Editing a nanobody against a mycobacterial excisionase-family DNA binding domain

The target was an excisionase-family DNA binding domain from Mycobacteriaceae, with the sequence: MSENDMVTEQLADTVDESPLHTVPEPPRLYTMEEAADRLRVSREYLYRLRKSGDLIVVKFGRRVLVESAEIDRVIAAARTAA

The starting binder was a nanobody (VHH), numbered sequentially along its chain: QVQLQESGGGLVQPGGSLRLSCAASGSLSRFDQAGWYRQDPGKGRELVALISKRGNTAYAGSVKGRFTISRDNAKNTVYLEMSSLKPEDTAVYYCNADPLTGAYDEEEFWGQGTQVTVSS

This is the structural model for those sequences.
Amino acid sequence: MSENDMVTEQLADTVDESPLHTVPEPPRLYTMEEAADRLRVSREYLYRLRKSGDLIVVKFGRRVLVESAEIDRVIAAARTAA
Amino acid sequence: QVQLQESGGGLVQPGGSLRLSCAASGSLSRFDQAGWYRQDPGKGRELVALISKRGNTAYAGSVKGRFTISRDNAKNTVYLEMSSLKPEDTAVYYCNADPLTGAYDEEEFWGQGTQVTVSS
Repeated sequence: MSENDMVTEQLADTVDESPLHTVPEPPRLYTMEEAADRLRVSREYLYRLRKSGDLIVVKFGRRVLVESAEIDRVIAAARTAA
Repeated sequence: QVQLQESGGGLVQPGGSLRLSCAASGSLSRFDQAGWYRQDPGKGRELVALISKRGNTAYAGSVKGRFTISRDNAKNTVYLEMSSLKPEDTAVYYCNADPLTGAYDEEEFWGQGTQVTVSS
């Protein structure tokens, strides 16, 4: 269950017969600044990745955000490009 | 200005497949990202899939594994291959092209939408 909805009150009626998965795994969204901090690179470097097409961003209204899965992909791509 | 025109929508039974096309009147390489969004009446547009000019992709969790976005730069077209369609996929699907560095109110471009209806 990867959806990030507010099911906390509904989970009381969804008996989880599998004790391994009681917490939803929501996607995390980061600002460009937060994503740069997490990757330990400059914001400028991330903007260059976006411009080259090596970083996908998600727009939420006027906000430009990066998903946690995209951060993972960028890390993996850096390992194969090295 | 760039114009985007979607096609390929229609009525399909659950479990069926559709291919949406989005033809651009100009070069898609101008845009950092292109993608597909969908919208039910009275609700906001929901991201479905994105593709960067280098071909990297991202998908909404609800469609991952069932939908595939692709682009053909020679034809200036973005595609959405949809399989294993469910009634929940019923929506108007919109193509988007975004320079991401645009200014003014027209920083991104949208098509007019194509209806996809999944119903028995």

The site centred on the target's residues 50 to 59. A helix carrying R50, K51 and S52 led into a loop from G53 to V57, then a strand bearing V58 and K59, with Y47 and R73 on helices nearby. This surface offered positive charges, exposed backbone and a hydrophobic patch formed by I56, V57 and V58. The nanobody initially met the helix with CDR1, the loop mainly with CDR2, and K59 with CDR3.

All structures and binding effects described here were computed, and none was measured. Each candidate was made from the best design so far, called the template, and compared with it.

The first candidate carried D98E in CDR3, and its predicted binding was weaker. The binder's D98 had formed a salt bridge with the target's K59, whereas the variant could not be placed on the target with confidence. Glutamate keeps the charge but adds a methylene group, so the position of the carboxylate probably mattered as well as its charge.

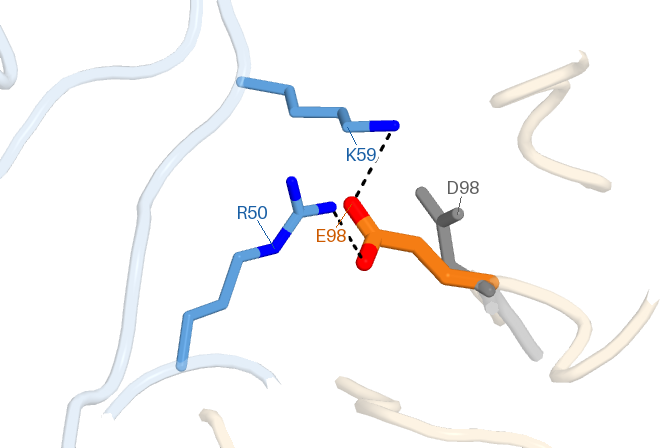
D98E is shown near the target's R50 and K59, with the old side chain in gray, the new one in orange and target residues in blue. Dashes in these pictures mark polar contacts in a single prediction; the text counts only contacts that most of the models share.

Q33L, in CDR1, was predicted to be severely damaging. The binder's Q33 had rested against the target's I56 and V57 and hydrogen bonded to the V57 backbone. No reliable arrangement emerged with leucine. Its side chain cannot form hydrogen bonds, so it may have left a backbone group unpaired despite suiting the hydrophobic neighbours.

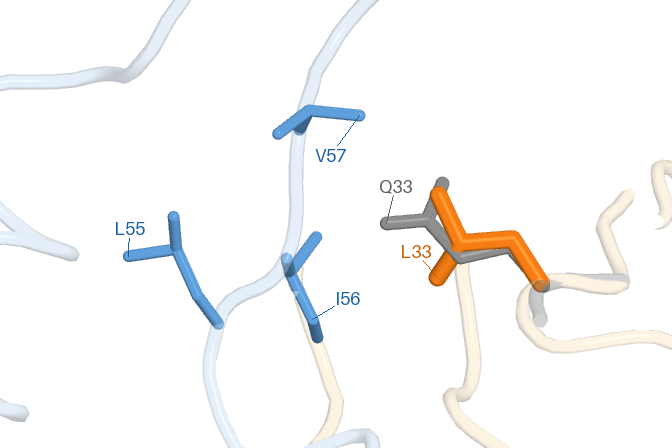
Q33L is laid onto the template's pose beside the target's L55, I56 and V57.

With L100I in CDR3, predicted affinity was lower. The binder's leucine had lain against the target's R50, V57 and K59, where the long basic side chains offer hydrocarbon stems for packing. The variant's placement was uncertain, but isoleucine branches closer to the backbone and may have fitted that space less well.

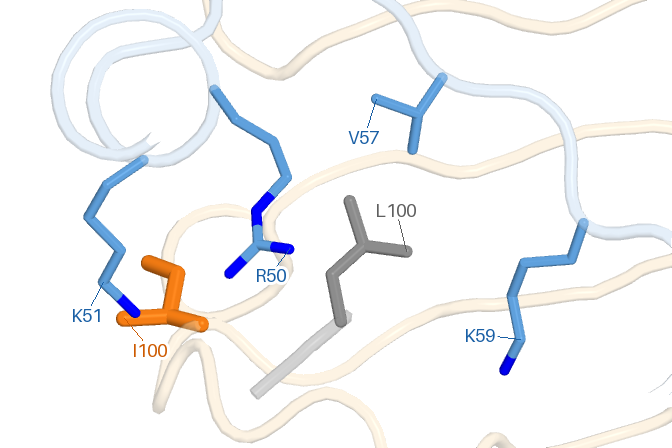
L100I is superimposed on the template's pose among the target's R50, K51, V57 and K59.

The next candidate combined L50M/S52P/L100M, and predicted binding was much weaker. In CDR2, the binder's L50 had touched the target's I56, and its S52 had hydrogen bonded to the backbone of the target's G53. Proline removes that hydroxyl and constrains the chain, while methionine makes both leucine positions more flexible. No dependable complex was obtained, and the three effects could not be separated.

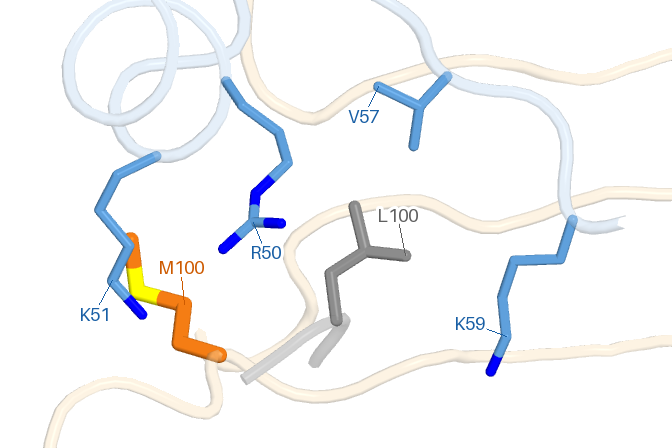
L100M is laid onto the template's pose near the target's R50, K51, V57 and K59.

R54H, in CDR2, lowered predicted affinity. The binder's arginine had lain along the target's G53 and D54, forming a salt bridge with D54 and a hydrogen bond to the backbone of the target's S52. The variant had no well-defined binding position. A rigid, mostly uncharged histidine may have given up those interactions without supplying replacements.

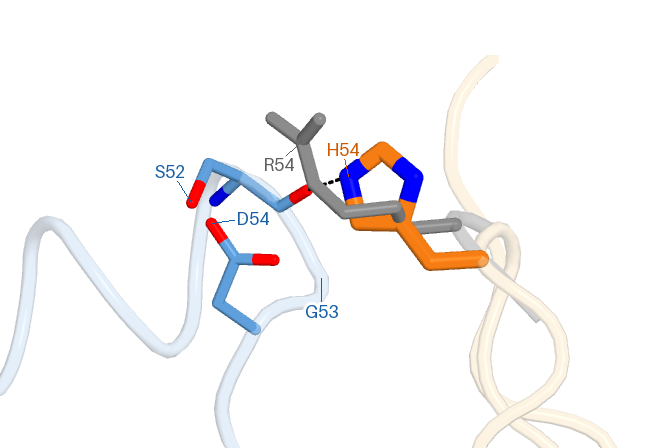
R54H is shown beside the target's S52, G53 and D54.

D32S/R54T was predicted to be advantageous and became the template. In CDR1, the binder's D32 had formed a salt bridge with the target's K51; serine still touched K51 and hydrogen bonded to the R50 backbone. Threonine gave up arginine's salt bridge but bonded to the backbone of the target's G53. The nanobody shifted, bringing its framework Y37 against the target's V58 and K59, with a hydrogen bond to the K59 backbone, while the binder's K53 lost its bond to the K51 backbone. Short hydroxyl side chains may have allowed a better overall fit, although neither edit was tested alone.

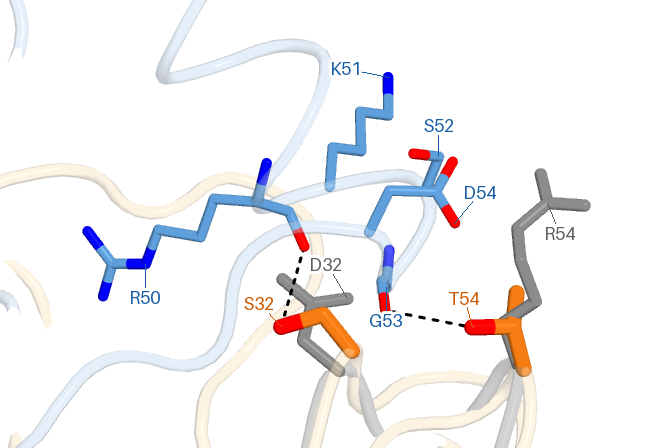
R54T and D32S are shown along the target's R50, K51, S52, G53 and D54.

Predicted binding fell sharply with S32W/K53T/G102W. The binder's S32 had contacted the target's R50 and K51, its K53 had leaned on the target's S52, and its G102, in CDR3, had only grazed R50. The variant found no convincing position. Two bulky tryptophans could have crowded the target's helix, but the lysine replacement may also have contributed.

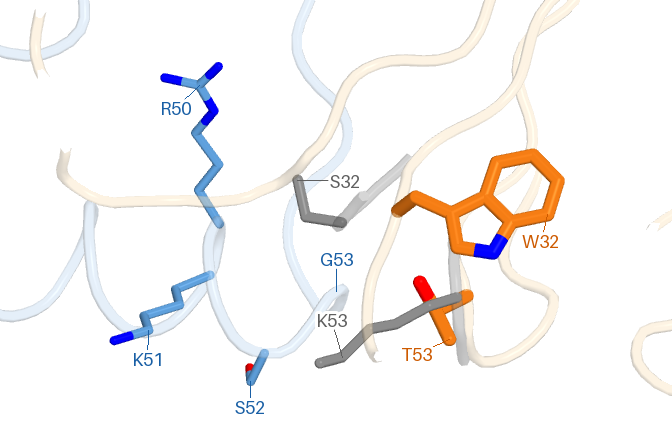
S32W and K53T are shown near the target's R50, K51, S52 and G53.

L50E/N96L also gave much lower predicted affinity, with no trustworthy structure of the complex. The binder's L50 had covered the target's I56, whereas N96 in CDR3 had scarcely reached K59. A carboxylate against a hydrophobic patch is costly to strip of water, which made L50E a plausible cause, though it was not isolated.

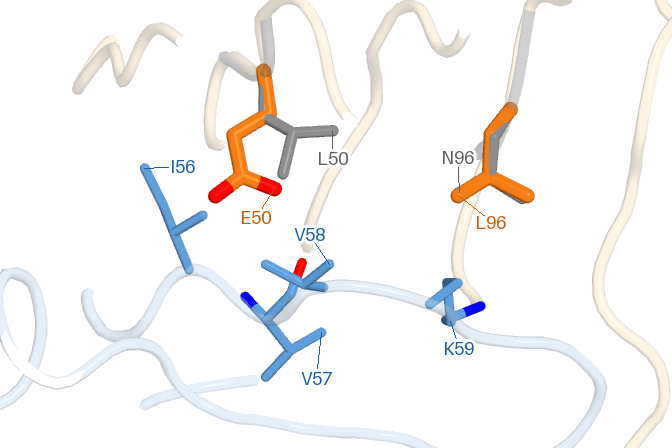
L50E and N96L are laid onto the template's pose beside the target's I56, V57, V58 and K59.

S52E/E106Q was predicted to be highly damaging. The binder's S52 had sat against the target's G53 and bonded to its backbone, while E106 in CDR3 had no consistent partner. The variant's placement was unresolved. Glutamate may have been too long and too charged for the serine's position, but an effect of removing the CDR3 charge could not be excluded.

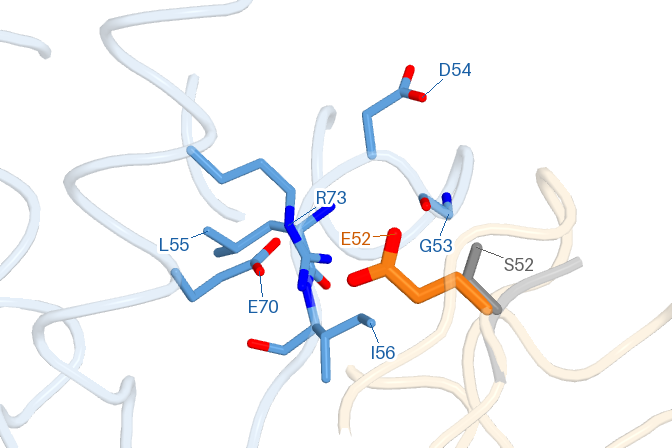
S52E is superimposed on the template's pose near the target's G53, D54, L55, I56, E70 and R73.

G102E left predicted binding about the same, and the template was retained. The binder's glycine had brushed the target's R50, and glutamate merely brushed K51. The binder's N56 gained packing against the target's R73. Position 102 appeared to lie at the rim, with room for this larger side chain but little to gain from it.

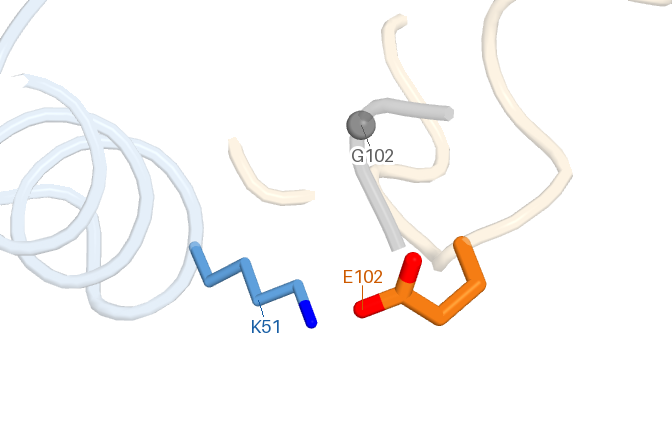
G102E is shown near the target's K51, with the earlier binder laid onto the new pose.

For S32K, predicted binding was weaker. The binder's lysine lay against the target's R50 and K51 but lacked serine's hydrogen bond to the R50 backbone. Packing by the binder's Y37, S52 and K53 was reduced, although its L50 and N56 gained contacts. A long positive side chain beside two basic target residues was probably a poor match in both size and charge.

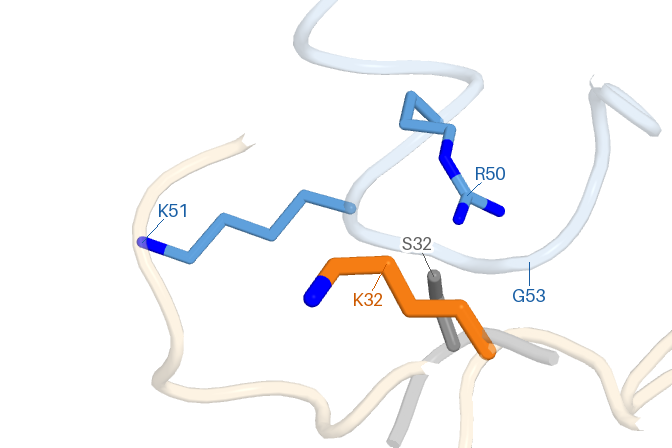
S32K is shown beside the target's R50, K51 and G53.

L50I raised predicted affinity and was carried forward. The binder's leucine had contacted the target's I56, whereas isoleucine reached both I56 and V58. The binder's Y37 lost its contact with V58, and its Y104 gained one with the target's Y47. Since the two side chains are isomers, the benefit probably came from a shape better suited to the hydrophobic patch.

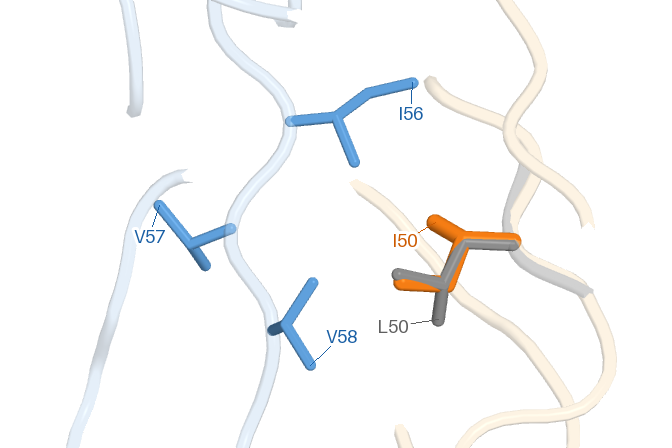
L50I is shown against the target's I56, V57 and V58.

With P99L/D105H/E108D, all in CDR3, predicted binding was stronger, and this candidate became the template. The binder's E108 had by now only skimmed the target's K59, G61 and R62, but D108 formed a salt bridge with K59, and the binder's D98 regained its own. The binder's T54 added a hydrogen bond to the target's D54, while S32 lost its bond to the R50 backbone and Q33 its packing on I56. Positions 99 and 105 made no lasting target contact before or after, though they may have reshaped CDR3. Better pairing with K59 was a plausible explanation, but no single edit could be credited.

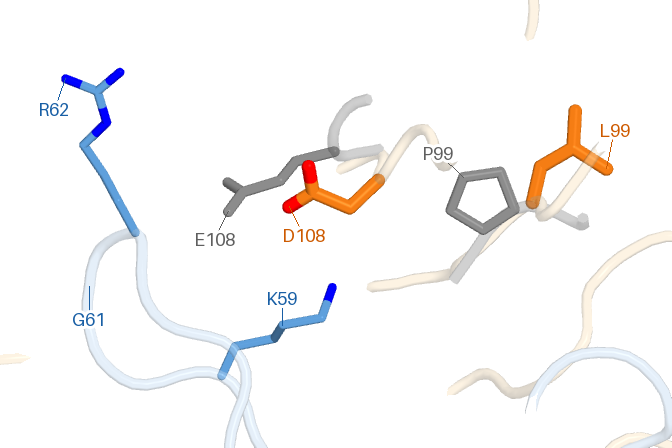
E108D and P99L are shown with the target's K59, G61 and R62.

T54Y/G102D made predicted binding far weaker. The binder's tyrosine lay against the target's S52 and G53 but lost threonine's hydrogen bonds to the G53 backbone and to D54. Position 102 remained only lightly in touch with the target's K51, and the binder's E106 gained packing against R50. The lost hydrogen bonds suggested that a ring suited position 54 poorly, as with histidine, although G102D may have shared the cost.

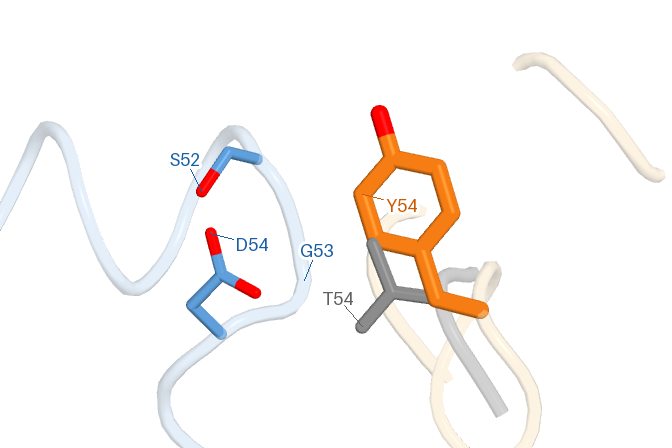
T54Y is shown beside the target's S52, G53 and D54.

A103D, in CDR3, was predicted to be tolerated, with no clear change, and was not kept. Neither alanine nor aspartate held a steady contact with the target. The added negative charge apparently did little without a nearby partner, even against a basic site.

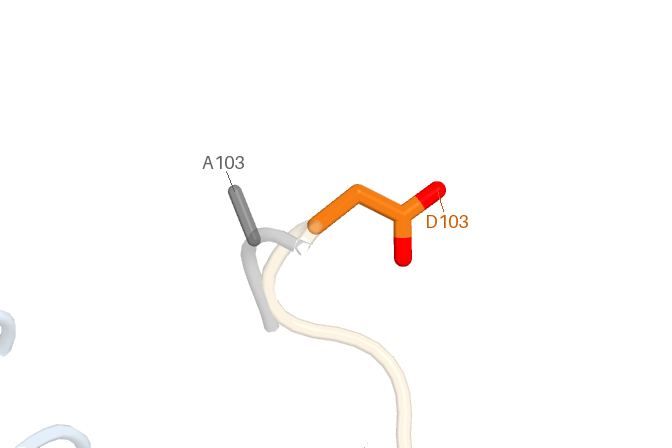
A103D is shown with no target residue close enough to be drawn.

G102E was then tried on the updated template, and predicted affinity was again essentially unchanged. Where glycine had hardly touched the target's K51, glutamate now lay against it and formed a salt bridge. The binder's L100, T101 and H105 gained contacts with the target's Y47, while T54 lost its hydrogen bond to D54. These changes may have offset one another, and exposed salt bridges often contribute little. The edit was not adopted.

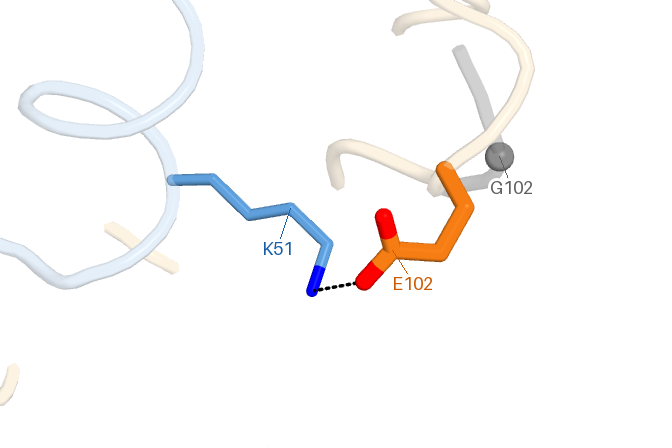
G102E is shown beside the target's K51.

The combination S52L/N96V/E106D gave much lower predicted affinity. The binder's L52 touched the target's G53 and I56 but could not make serine's hydrogen bond to the G53 backbone. V96 lost asparagine's marginal contact with the target's K59, while D106 preserved the salt bridge that E106 now made with R50. Despite added CDR3 packing, the binder's I50, T54 and A58 lost contacts with the target's V58, D54 and I56, respectively. This pattern suggested that leucine had disturbed CDR2, without clearing the other edits.

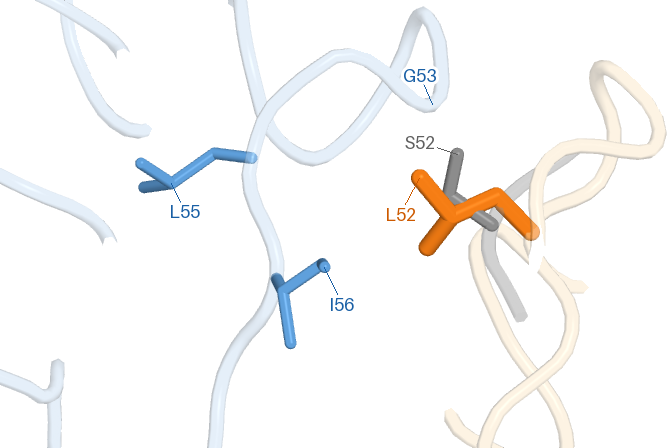
S52L is shown near the target's G53, L55 and I56.

N56V, in CDR2, had little effect on predicted binding, so the template stood. The binder's valine kept asparagine's packing against the target's I56 and R73 but lost its hydrogen bond to the G53 backbone. The binder's Q33 gained contact with I56 as A58 lost it, and L100 reached the target's Y47. Hydrophobic packing may have compensated for the missing bond.

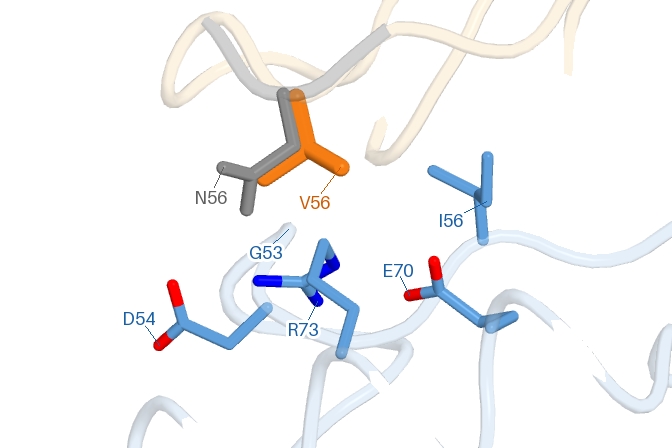
N56V is shown among the target's G53, D54, I56, E70 and R73.

S52D alone was predicted to be severely damaging. The binder's aspartate touched the target's G53 and I56 but lost serine's hydrogen bond to the G53 backbone. The neighbouring K53 and T54 also lost contacts with the target's S52, G53 and D54. Together with the candidates containing proline, glutamate and leucine here, this suggested that the position needed a small, neutral hydrogen bond donor.

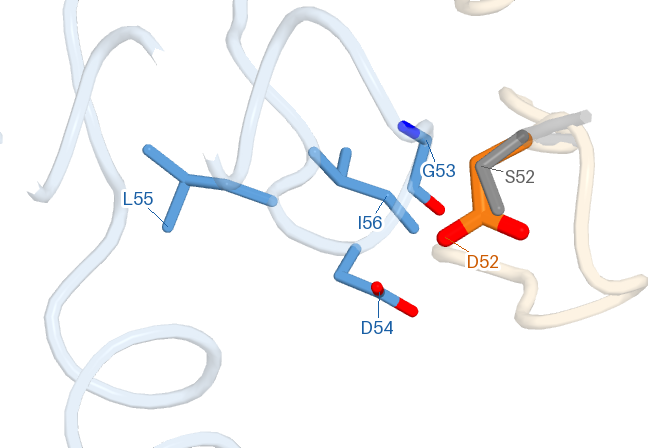
S52D is shown beside the target's G53, D54, L55 and I56.

The best design overall carried D32S/L50I/R54T/P99L/D105H/E108D. Its interface was modelled with confidence, and its predicted binding was much stronger than that of the starting nanobody.

Its sequence was: QVQLQESGGGLVQPGGSLRLSCAASGSLSRFSQAGWYRQDPGKGRELVAIISKTGNTAYAGSVKGRFTISRDNAKNTVYLEMSSLKPEDTAVYYCNADLLTGAYHEEDFWGQGTQVTVSS

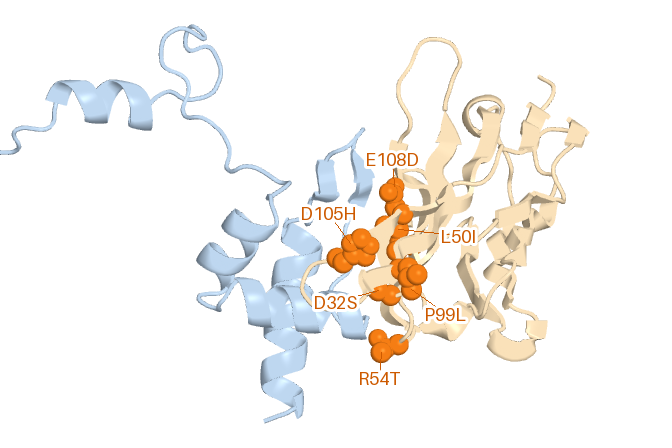
The whole final complex is shown with the target in pale blue, the binder in pale orange and the side chains that differ from the start as orange spheres.

The predictions favored a binder that reached the target's exposed backbone with suitably sized polar side chains. The binder's S52 and T54 hydrogen bonded to the target's G53, its Q33 to V57 and its Y37 to K59. Single edits supported serine at 52 and glutamine at 33 most directly, while N56 could give up its bond to G53 at little predicted cost. Serine at 32 and threonine at 54 were favored as a pair.

The target's hydrophobic patch at I56 and V58 was best served by isoleucine at binder position 50, flanked by L47 and A58, while leucine was preferred to isoleucine at 100, against the target's basic side chains. Those residues also called for well-placed acids in CDR3. In the final model, the binder's D98 paired with the target's R50 and K59, E106 with R50, and D108 with K59.

The predictions argued against lengthening the binder's D98, replacing its Q33 with leucine, placing lysine at 32, or putting an acid at 52. Rings at 54 and, on the evidence of combined edits alone, bulk at 32 or 52 and charge at 50 were also disfavored. Extra acids at 102 or 103 brought no predicted gain, so the models favored precise fit to the target's backbone and hydrophobic patch over simply adding opposite charge.